# Designing a nanobody against a DPANN nucleotidyltransferase domain

The target is a nucleotidyltransferase domain-containing protein from the DPANN group of archaea. The site spans helices, strands and loops, mixing acidic side chains with aliphatic and aromatic ones.

Target sequence, possibly one domain of the protein: MQSKLIAFAMDFTSFLIQKLKDKSAVRNIILFGSTARGEAEKESDVDIFIDVVKESSKLEEEIKKILENYYVSAKYKNYWKALGMENELNLTIGKLSRWKELESSIVSNGLLLFGKFKPIIKDGRHEVFFVWENVKPNSQRVLFNKQLFGYKQGEKFYQGLMQKFGGEKLGKGCIVVPLEHARIFQDLFKKYRLNVKMKKGLFY

Starting nanobody: QVQLVESGGALVQPGGSLRLSCAASGFSISLQRMRWYRQAPGKEREWVAGMSNVLAKTSYEDSVKGRFTISRDDARNTVYLQMNSLKPEDTAVYYCNVAPPPDYWGQGTQVTVSS

Backbone model:
Amino acid sequence: MQSKLIAFAMDFTSFLIQKLKDKSAVRNIILFGSTARGEAEKESDVDIFIDVVKESSKLEEEIKKILENYYVSAKYKNYWKALGMENELNLTIGKLSRWKELESSIVSNGLLLFGKFKPIIKDGRHEVFFVWENVKPNSQRVLFNKQLFGYKQGEKFYQGLMQKFGGEKLGKGCIVVPLEHARIFQDLFKKYRLNVKMKKGLFY
Amino acid sequence: QVQLVESGGALVQPGGSLRLSCAASGFSISLQRMRWYRQAPGKEREWVAGMSNVLAKTSYEDSVKGRFTISRDDARNTVYLQMNSLKPEDTAVYYCNVAPPPDYWGQGTQVTVSS
């Protein structure tokens, strides 16, 4: 039932994308309304929002013509119509930001039928990776490790830079630290004259 | 923004005719299902007629079938309701409707059928 209506919407979307002169004019094609919410009934409309880069009466007329042609196409007549499909495609064409109430519904329940995948970067953190080789001589390695990672004396632990400034050990000779504290670690590496490989990244 | 404006309501005698208009703006009427509803005093709003999108298939409530005709003019972006053989029971405020986007209604136009 809902899967059938989603497949119907997908079939039209495929036809539309194939027939559009300029696909780049369309940003997203989104199924919304009762079908997207799983509340569709036998006679429910199939609601599709066509999110466009720029509103244009020419583009709107082109899409209208494509819809007309779909209903007389072999794709529709030989399958959906033959199965007794009574549901109709309703198209809204525009910039989604202009449709405040609809935008909220689409964000909550919309199904993307066409559009570029765009990974969502939430509260990303800028961090710095440091990689170095063994510190020599061994006596300097011991002192360096104590200052960087801290050390235990008896039952008491003495904090190093990692604990104080939020660093994380990722492996032998490899740490990641917040970008805002990177200089403190760089100063330690300079004190011990280490050759350190550095990479900045967005961690999410 | 979506807007619907009905006009053409009037006082007519039984057996008379009226044509209602619904001027739409903010969307193309041929891409959406368009509907007429009516509401008599003290009664629930009831569906009267509908027209499908680009296929322009029409449908009617049983009591108006054969008397009322829904049509549209895509160039003027306007939907019409031709009402013939009017009866006192057709007295109501008539509303034009589109959904989606969110259910939109015009302000309504009053039709009164009385001697």
């Amino acid at each position: 039932m809902q899967s059938k209506l989603i497949a119907f919407a997908m079939d039209f979307t495929s036809f539309l994308i194939q027939k559009l002169k300029d696909k780049s004019a369309v940003r997203n094609i989104i199924l919304f309304g009762s079908t997207a919410r799983g509340e569709a009934e036998k006679e429910s409309d199939v609601d599709i929002f066509i999110d466009v880069v720029k509103e244009s009466s020419k583009l709107e007329e082109e899409i209208k013509k494509i819809l007309e042609n779909y209903y007389v196409s072999a794709k529709y007549k030989n399958y959906w119509k033959a199965l007794g499909m009574e549901n109709e495609l309703n198209l809204t064409i525009g910039k989604l930001s202009r449709w405040k109430e609809l935008e909220s519904s689409i964000v909550s329940n919309g199904l993307l039928l066409f559009g570029k995948f765009k990974p969502i970067i939430k509260d990303g953190r800028h961090e710095v990776f440091f990689v170095w080789e063994n510190v020599k001589p061994n006596s300097q390695r011991v002192l360096f490790n104590k200052q960087l990672f801290g050390y235990k004396q008896g039952e008491k632990f003495y904090q190093g830079l990692m604990q104080k400034f939020g660093g994380e050990k990722l492996g032998k000779g490899c740490i990641v630290v917040p970008l805002e504290h990177a200089r403190i670690f760089q100063d330690l590496f300079k004190k011990y004259r280490l050759n350190v490989k550095m990479k900045k990244g967005l961690f999410y | 923004q979506v807007q619907l404006v009905e006009s053409g309501g009037a006082l007519v005698q039984p057996g008379g005719s009226l044509r209602l208009s619904c001027a739409a703006s903010g969307f193309s009427i041929s891409l959406q299902r368009m509907r007429w509803y009516r509401q008599a005093p003290g009664k629930e709003r009831e569906w009267v007629a509908g027209m499908s999108n680009v296929l322009a298939k029409t449908s009617y409530e049983d009591s108006v079938k054969g008397r009322f005709t829904i049509s549209r003019d895509d160039a003027r972006n306007t939907v019409y309701l031709q009402m013939n053989s009017l009866k006192p029971e057709d007295t109501a405020v008539y509303y034009c409707n589109v959904a989606p986007p969110p259910d939109y209604w015009g302000q309504g136009t009053q039709v009164t059928v009385s001697s």

Numbering runs sequentially along each chain rather than by an antibody scheme. All structures are computed, and the binding effects estimated from them have not been tested by experiment. Each trial makes swaps in the binder's loops, CDR1 to CDR3, and is compared with the template, the best design so far.

1. Q: What does P100G do in CDR3? A: The modelled interface deteriorates, and the starting design remains the template. Binder Pro100 rests against target Phe32. Glycine removes the ring and frees the backbone, which may loosen the loop, but the variant cannot be placed reliably enough to tell.

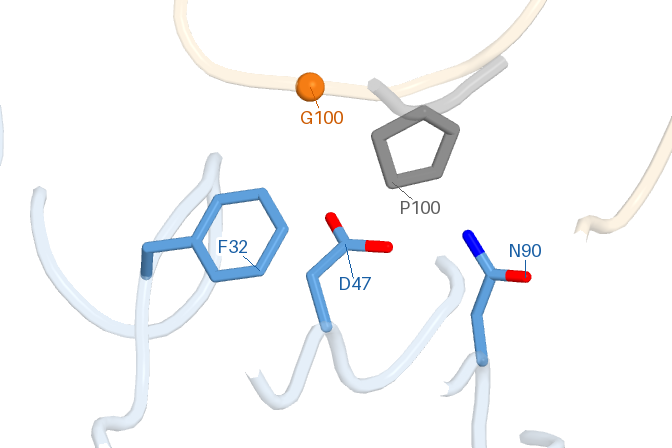
P100G is shown near target Phe32, Asp47 and Asn90, with the old side chain gray, the new one orange and target residues blue. The close-ups each come from a single predicted structure, whose polar contacts are dashed; the text counts only contacts that most of the models share.

2. Q: How do S28G and L31S fare together in CDR1? A: The modelled interface deteriorates sharply, so neither is kept. Binder Ser28 only grazes target Glu60, whereas binder Leu31 nestles against target Lys64, Leu91 and Ile93 and shares a backbone hydrogen bond with Leu91. The new contacts are uncertain. Losing leucine's nonpolar bulk is a plausible cause, though the swaps are not separated.

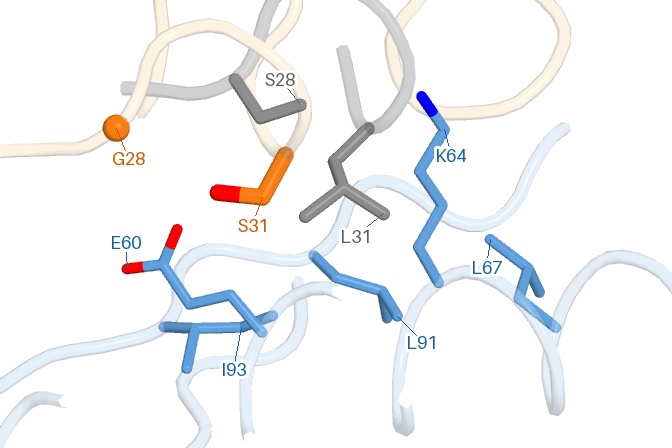
L31S and S28G appear with target Glu60, Lys64, Leu91 and Ile93.

3. Q: What follows from N53L in CDR2? A: The modelled interface deteriorates greatly, and the template stands. Binder Asn53 hydrogen-bonds through its backbone to target Glu88 and through its side chain to the backbone of target Leu89. Leucine is similar in size but lacks the amide for the latter bond. That may explain the loss, although no dependable pose confirms it.

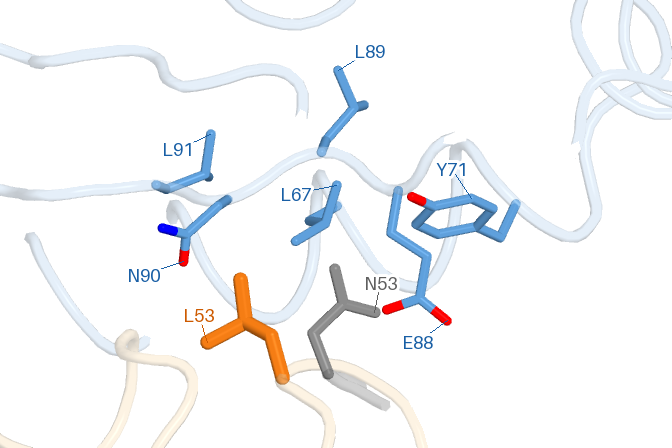
N53L is drawn among target Tyr71, Glu88, Leu89 and Asn90.

4. Q: What about L31G in CDR1 with P101G in CDR3? A: The pair is dropped, as the modelled interface deteriorates severely. Binder Leu31 loses the side chain that meets target Lys64, Leu91 and Ile93, while binder Pro101 has only a glancing contact with target Leu102 to lose. The variant's position is unresolved; lost packing and floppier loops could both contribute.

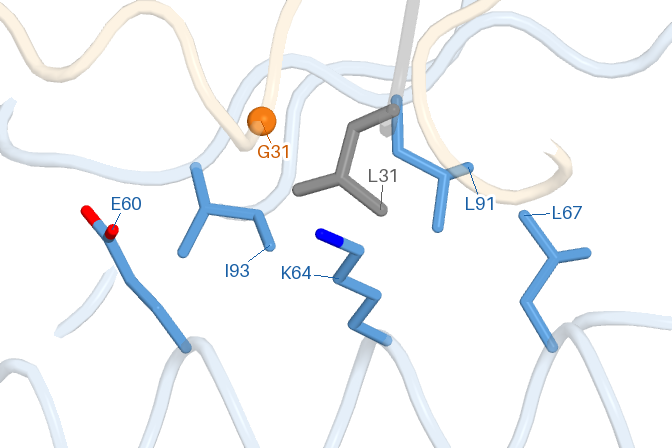
L31G is shown beside target Lys64, Leu91 and Ile93.

5. Q: How does V54N in CDR2 compare? A: The modelled interface deteriorates, so valine stays. Binder Val54 lies against target Leu67, Glu68 and Tyr71. Asparagine's contacts cannot be assigned, but its polar amide probably suits this largely nonpolar helical patch less well.

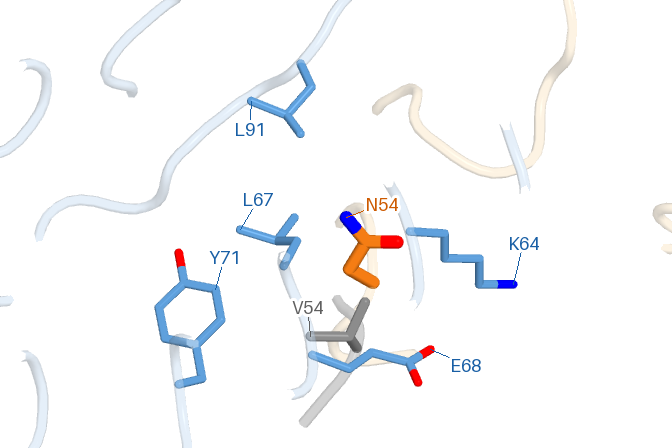
V54N appears with target Leu67, Glu68 and Tyr71.

6. Q: What happens with S30R in CDR1 and P100Y in CDR3? A: The modelled interface deteriorates markedly, and both are discarded. Binder Ser30 touches and hydrogen-bonds to target Lys64, and binder Pro100 meets target Phe32. Both replacements are much larger and might crowd these spots, though there is no trustworthy pose to check.

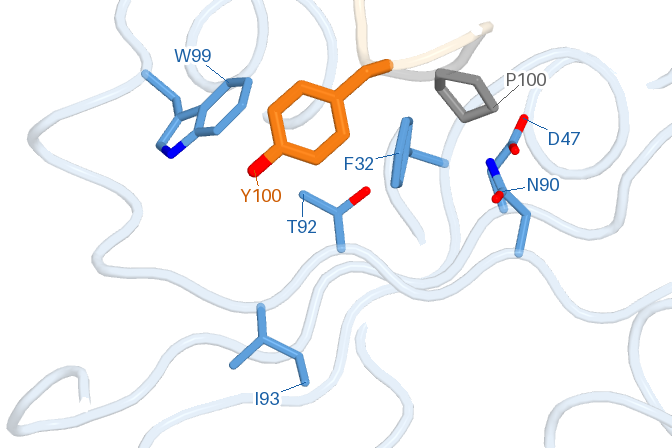
P100Y is drawn near target Phe32, Thr92 and Trp99.

7. Q: What comes of L31I in CDR1 plus L55F in CDR2? A: The modelled interface deteriorates, leaving the template unchanged. Binder Leu31 fits against target Lys64, Leu91 and Ile93, and binder Leu55 against target Tyr71. Both swaps preserve nonpolar character, so shape seems to matter at one position or both. The variant's placement is too uncertain to say which.

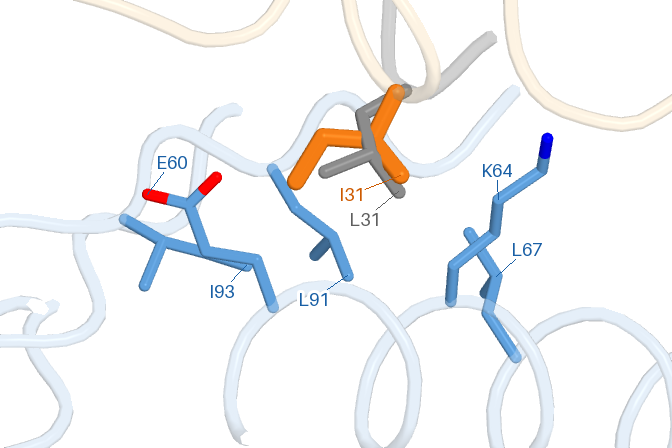
L31I is shown with target Lys64, Leu91 and Ile93.

8. Q: What does S30R do alone? A: The modelled interface deteriorates, and serine is retained. No reliable pose emerges, but arginine would put a positive charge near target Lys64, serine's hydrogen-bond partner. The setback is smaller than in trial 6, suggesting that P100Y adds harm there.

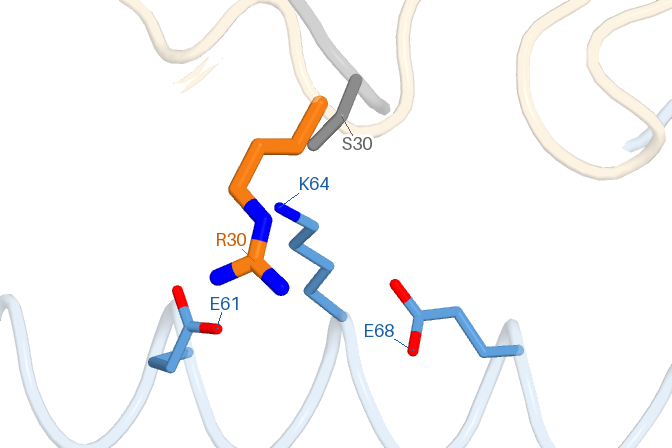
S30R, laid onto the earlier design's pose, appears with target Glu61, Lys64 and Glu68.

9. Q: How do L55R in CDR2 and A99F in CDR3 fare? A: The modelled interface improves, and both enter the template. Binder Arg55 keeps leucine's contact with target Tyr71 and adds a hydrogen bond to target Tyr76 and a salt bridge to target Glu88. Binder Phe99 merely brushes target Asn90, much as alanine does. Elsewhere, binder Arg33 gives up its own bridge to target Glu88. Arginine's nonpolar stem and charged tip look well suited to this patch, though the trial does not isolate their effect.

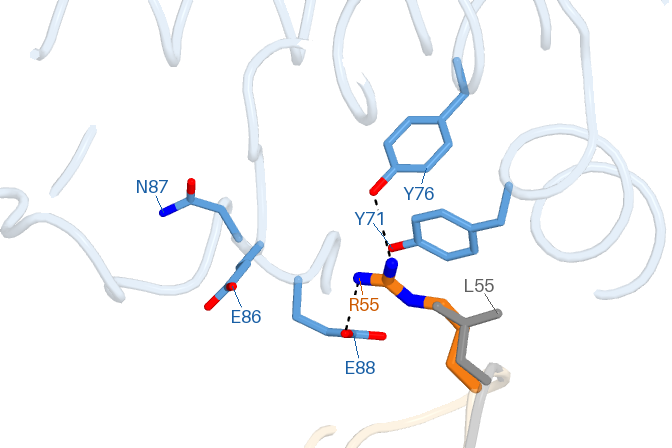
L55R is drawn with target Tyr71, Tyr76 and Glu88.

10. Q: What about V54I and R55V, neighbours in CDR2? A: The modelled interface deteriorates steeply, and neither carries forward. Valine cannot reproduce binder Arg55's bonds to target Tyr76 and Glu88. Isoleucine adds bulk where binder Val54 already meets target Lys64, Leu67, Glu68 and Tyr71. Either could matter, and the new contacts remain undetermined.

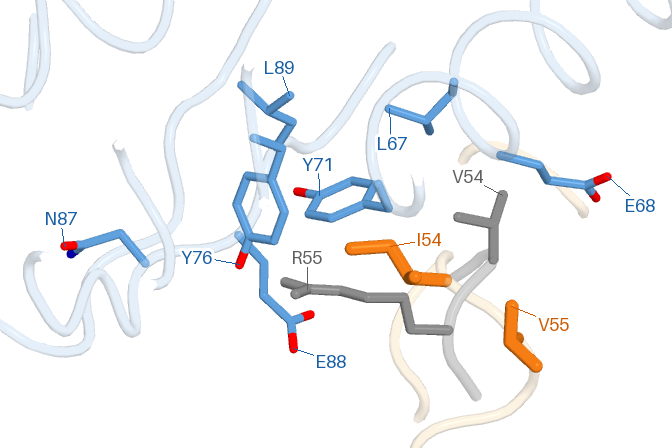
V54I and R55V appear with target Leu67, Tyr71, Tyr76 and Glu88.

11. Q: What is the effect of Q32T in CDR1? A: Glutamine stays, because the modelled interface deteriorates. Binder Gln32 hydrogen-bonds to target Thr92 and the backbone of target Leu91, while threonine only skims that strand. It is polar too, but apparently too short to make the same bonds.

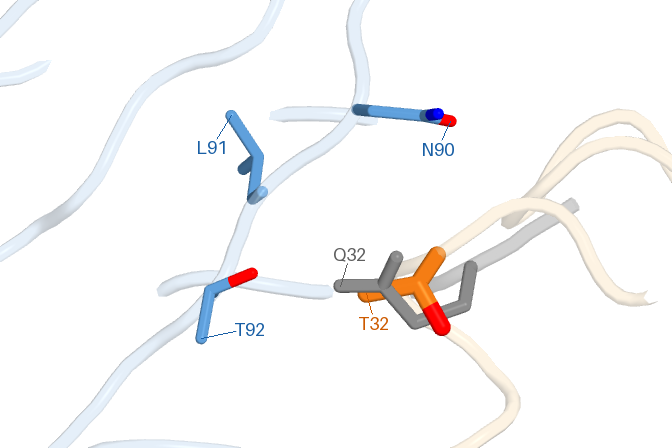
Q32T is shown beside target Asn90, Leu91 and Thr92.

12. Q: What follows from R55P in CDR2 with P101L in CDR3? A: The modelled interface deteriorates greatly, so the template holds. Binder Pro55 touches target Glu88 but lacks arginine's salt bridge and tyrosine contacts. At binder position 101, leucine trades target Phe32 for Trp99, Glu101 and Leu102. The pose also shifts, and binder Leu31 loses its backbone bond to target Leu91. The fresh contacts seem not to repay these losses.

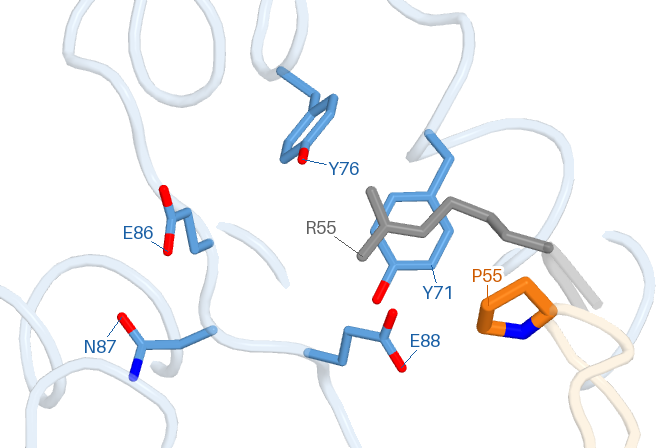
R55P is drawn near target Tyr71, Tyr76 and Glu88.

13. Q: What do P100A and P102R do in CDR3? A: With this pair the modelled interface improves, giving a new template. Binder Ala100 gives up proline's contact with target Phe32, while binder Arg102 stays against target Glu101 and adds a salt bridge to it. Binder Arg55 also gains a hydrogen bond to the backbone of target Asn87. Charge pairing plausibly helps, but the credit belongs to both swaps together. Position 100 evidently need not be proline in this setting.

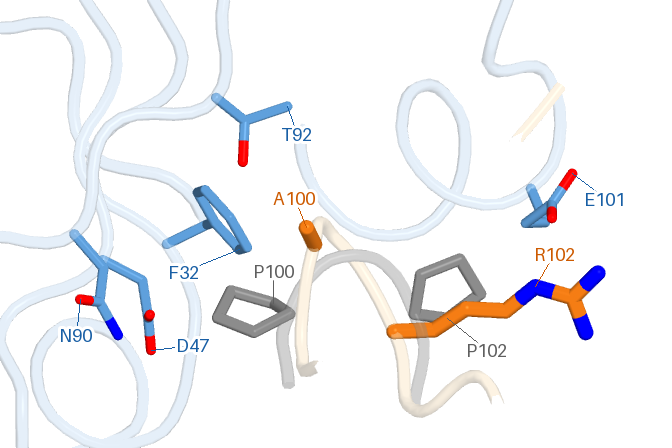
P100A and P102R appear with target Phe32, Thr92 and Glu101.

14. Q: How do V54L in CDR2 and P101D in CDR3 compare? A: The modelled interface deteriorates sharply, and both are set aside. Binder Leu54 loses valine's contact with target Tyr71. Binder Asp101 hydrogen-bonds to the backbone of target Leu102, but leaves target Phe32 and brings a negative charge beside target Glu101, which is probably unfavorable. Salt bridges from binder Arg35 to target Asp45 and from binder Lys57 to target Glu86 also disappear.

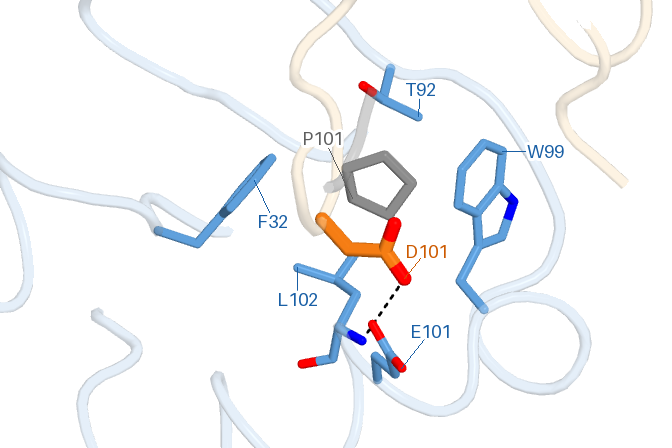
P101D is shown among target Phe32, Trp99, Glu101 and Leu102.

15. Q: What happens with S30P and R33P in CDR1? A: The modelled interface deteriorates severely; the template is unchanged. Binder Pro30 still touches target Lys64, without serine's hydrogen bond. Binder Pro33 rests against target Asn90, but arginine's backbone bond to that residue and its salt bridge to target Asp45 are gone. Proline has neither a charge nor a backbone amide hydrogen, which likely makes it a poor substitute here.

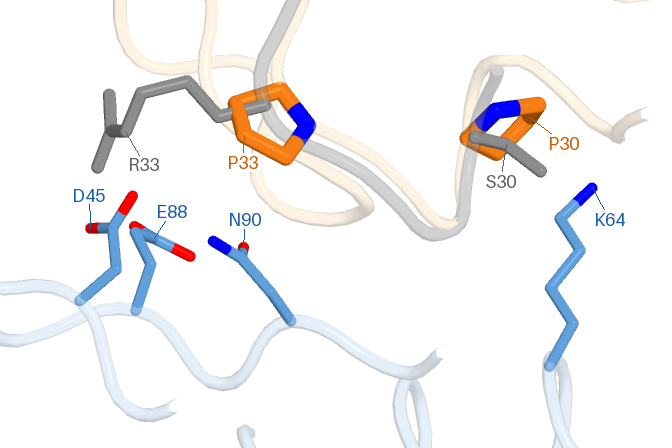
R33P and S30P are drawn with target Asp45, Lys64, Glu88 and Asn90.

16. Q: What does R55G do in CDR2? A: Arginine is kept, since the modelled interface deteriorates greatly. Binder Arg55 engages target Tyr71, Tyr76, Asn87 and Glu88, whereas glycine makes no lasting contact. Binder Lys57 also loses its bridge to target Glu86. This lone swap supports the value of arginine here, although glycine's flexibility may add to the cost.

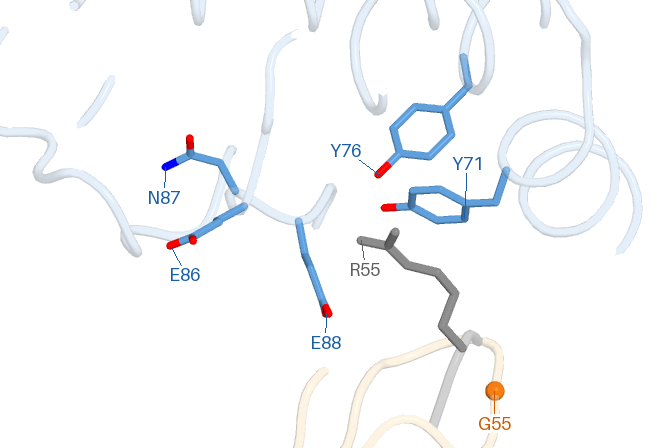
R55G appears beside target Tyr71, Tyr76, Asn87 and Glu88.

17. Q: What comes of F99S in CDR3? A: The modelled interface improves, and serine joins the template. By this stage binder Phe99 lies against target Phe32 and Asp47, while serine only grazes target Asp45. Elsewhere, binder Arg33 comes to touch target Glu88, and binder Asn53 trades a hydrogen bond to target Asn90 for bonds to Glu88. The local contacts do not explain the gain; removing the bulky ring may let the other loops settle.

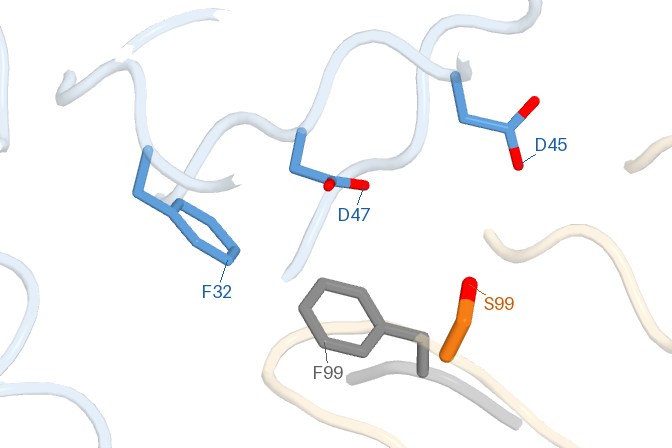
F99S is shown with target Phe32, Asp45 and Asp47.

18. Q: How do V54A and R55N fare in CDR2? A: The modelled interface deteriorates markedly, and neither is adopted. Binder Ala54 still meets target Leu67, Glu68 and Tyr71 but no longer reaches Lys64. Binder Asn55 scarcely contacts target Tyr71 and makes none of arginine's polar bonds. Both side chains seem too short, though their shares of the loss are unknown.

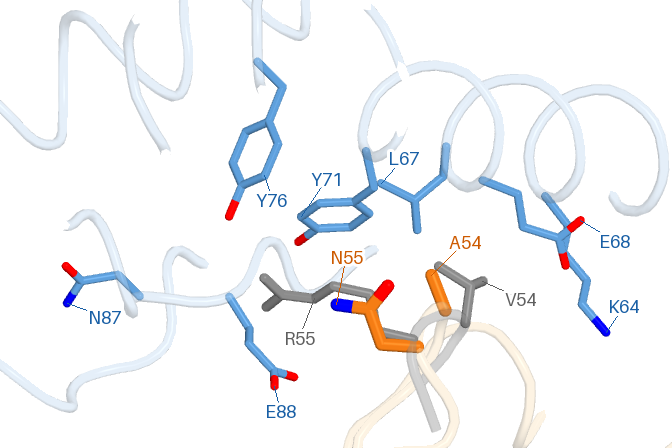
V54A and R55N are drawn with target Lys64, Leu67, Tyr71 and Glu88.

The best design overall is the template from trial 17, which differs from the start by L55R, A99S, P100A and P102R. Its modelled interface improves greatly on the starting one and is predicted with confidence.

Final nanobody: QVQLVESGGALVQPGGSLRLSCAASGFSISLQRMRWYRQAPGKEREWVAGMSNVRAKTSYEDSVKGRFTISRDDARNTVYLQMNSLKPEDTAVYYCNVSAPRDYWGQGTQVTVSS

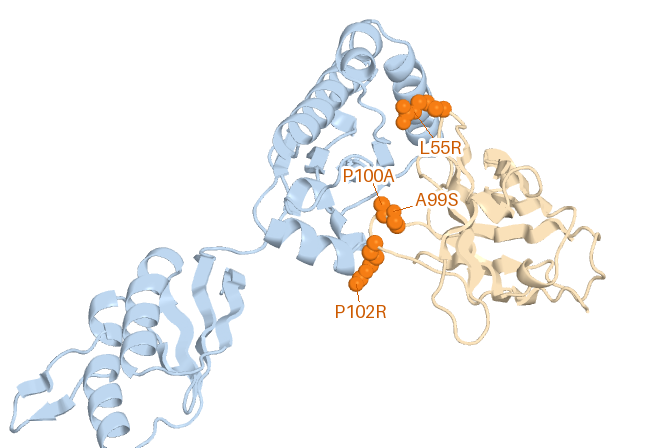
The whole final complex shows the target in pale blue and the binder in pale orange, with side chains that differ from the start as orange spheres.

In CDR1, the predictions favor a binder that follows the target's strand around Leu91. Binder Leu31 supplies nonpolar bulk and a backbone bond, Gln32 a long polar side chain, and Ser30 a small neighbour for target Lys64. Binder Arg33 and framework Arg35 pair with target Asp45.

In CDR2, they favor a hydrogen-bonding asparagine at binder position 53, a compact valine at 54, and an arginine at 55 that spans target Tyr71, Tyr76 and Glu88. In CDR3, the favored combination is small residues at 99 and 100, proline at 101 against target Phe32, Trp99 and Leu102, and arginine at 102 beside target Glu101.

Single swaps in the binder argue against arginine at 30, threonine at 32, leucine at 53, asparagine at 54, glycine at 55 or 100, and phenylalanine at 99. With less certainty, because the swaps come in pairs, the predictions also disfavor replacing binder Leu31, putting proline into CDR1, and bringing a negative charge near target Glu101.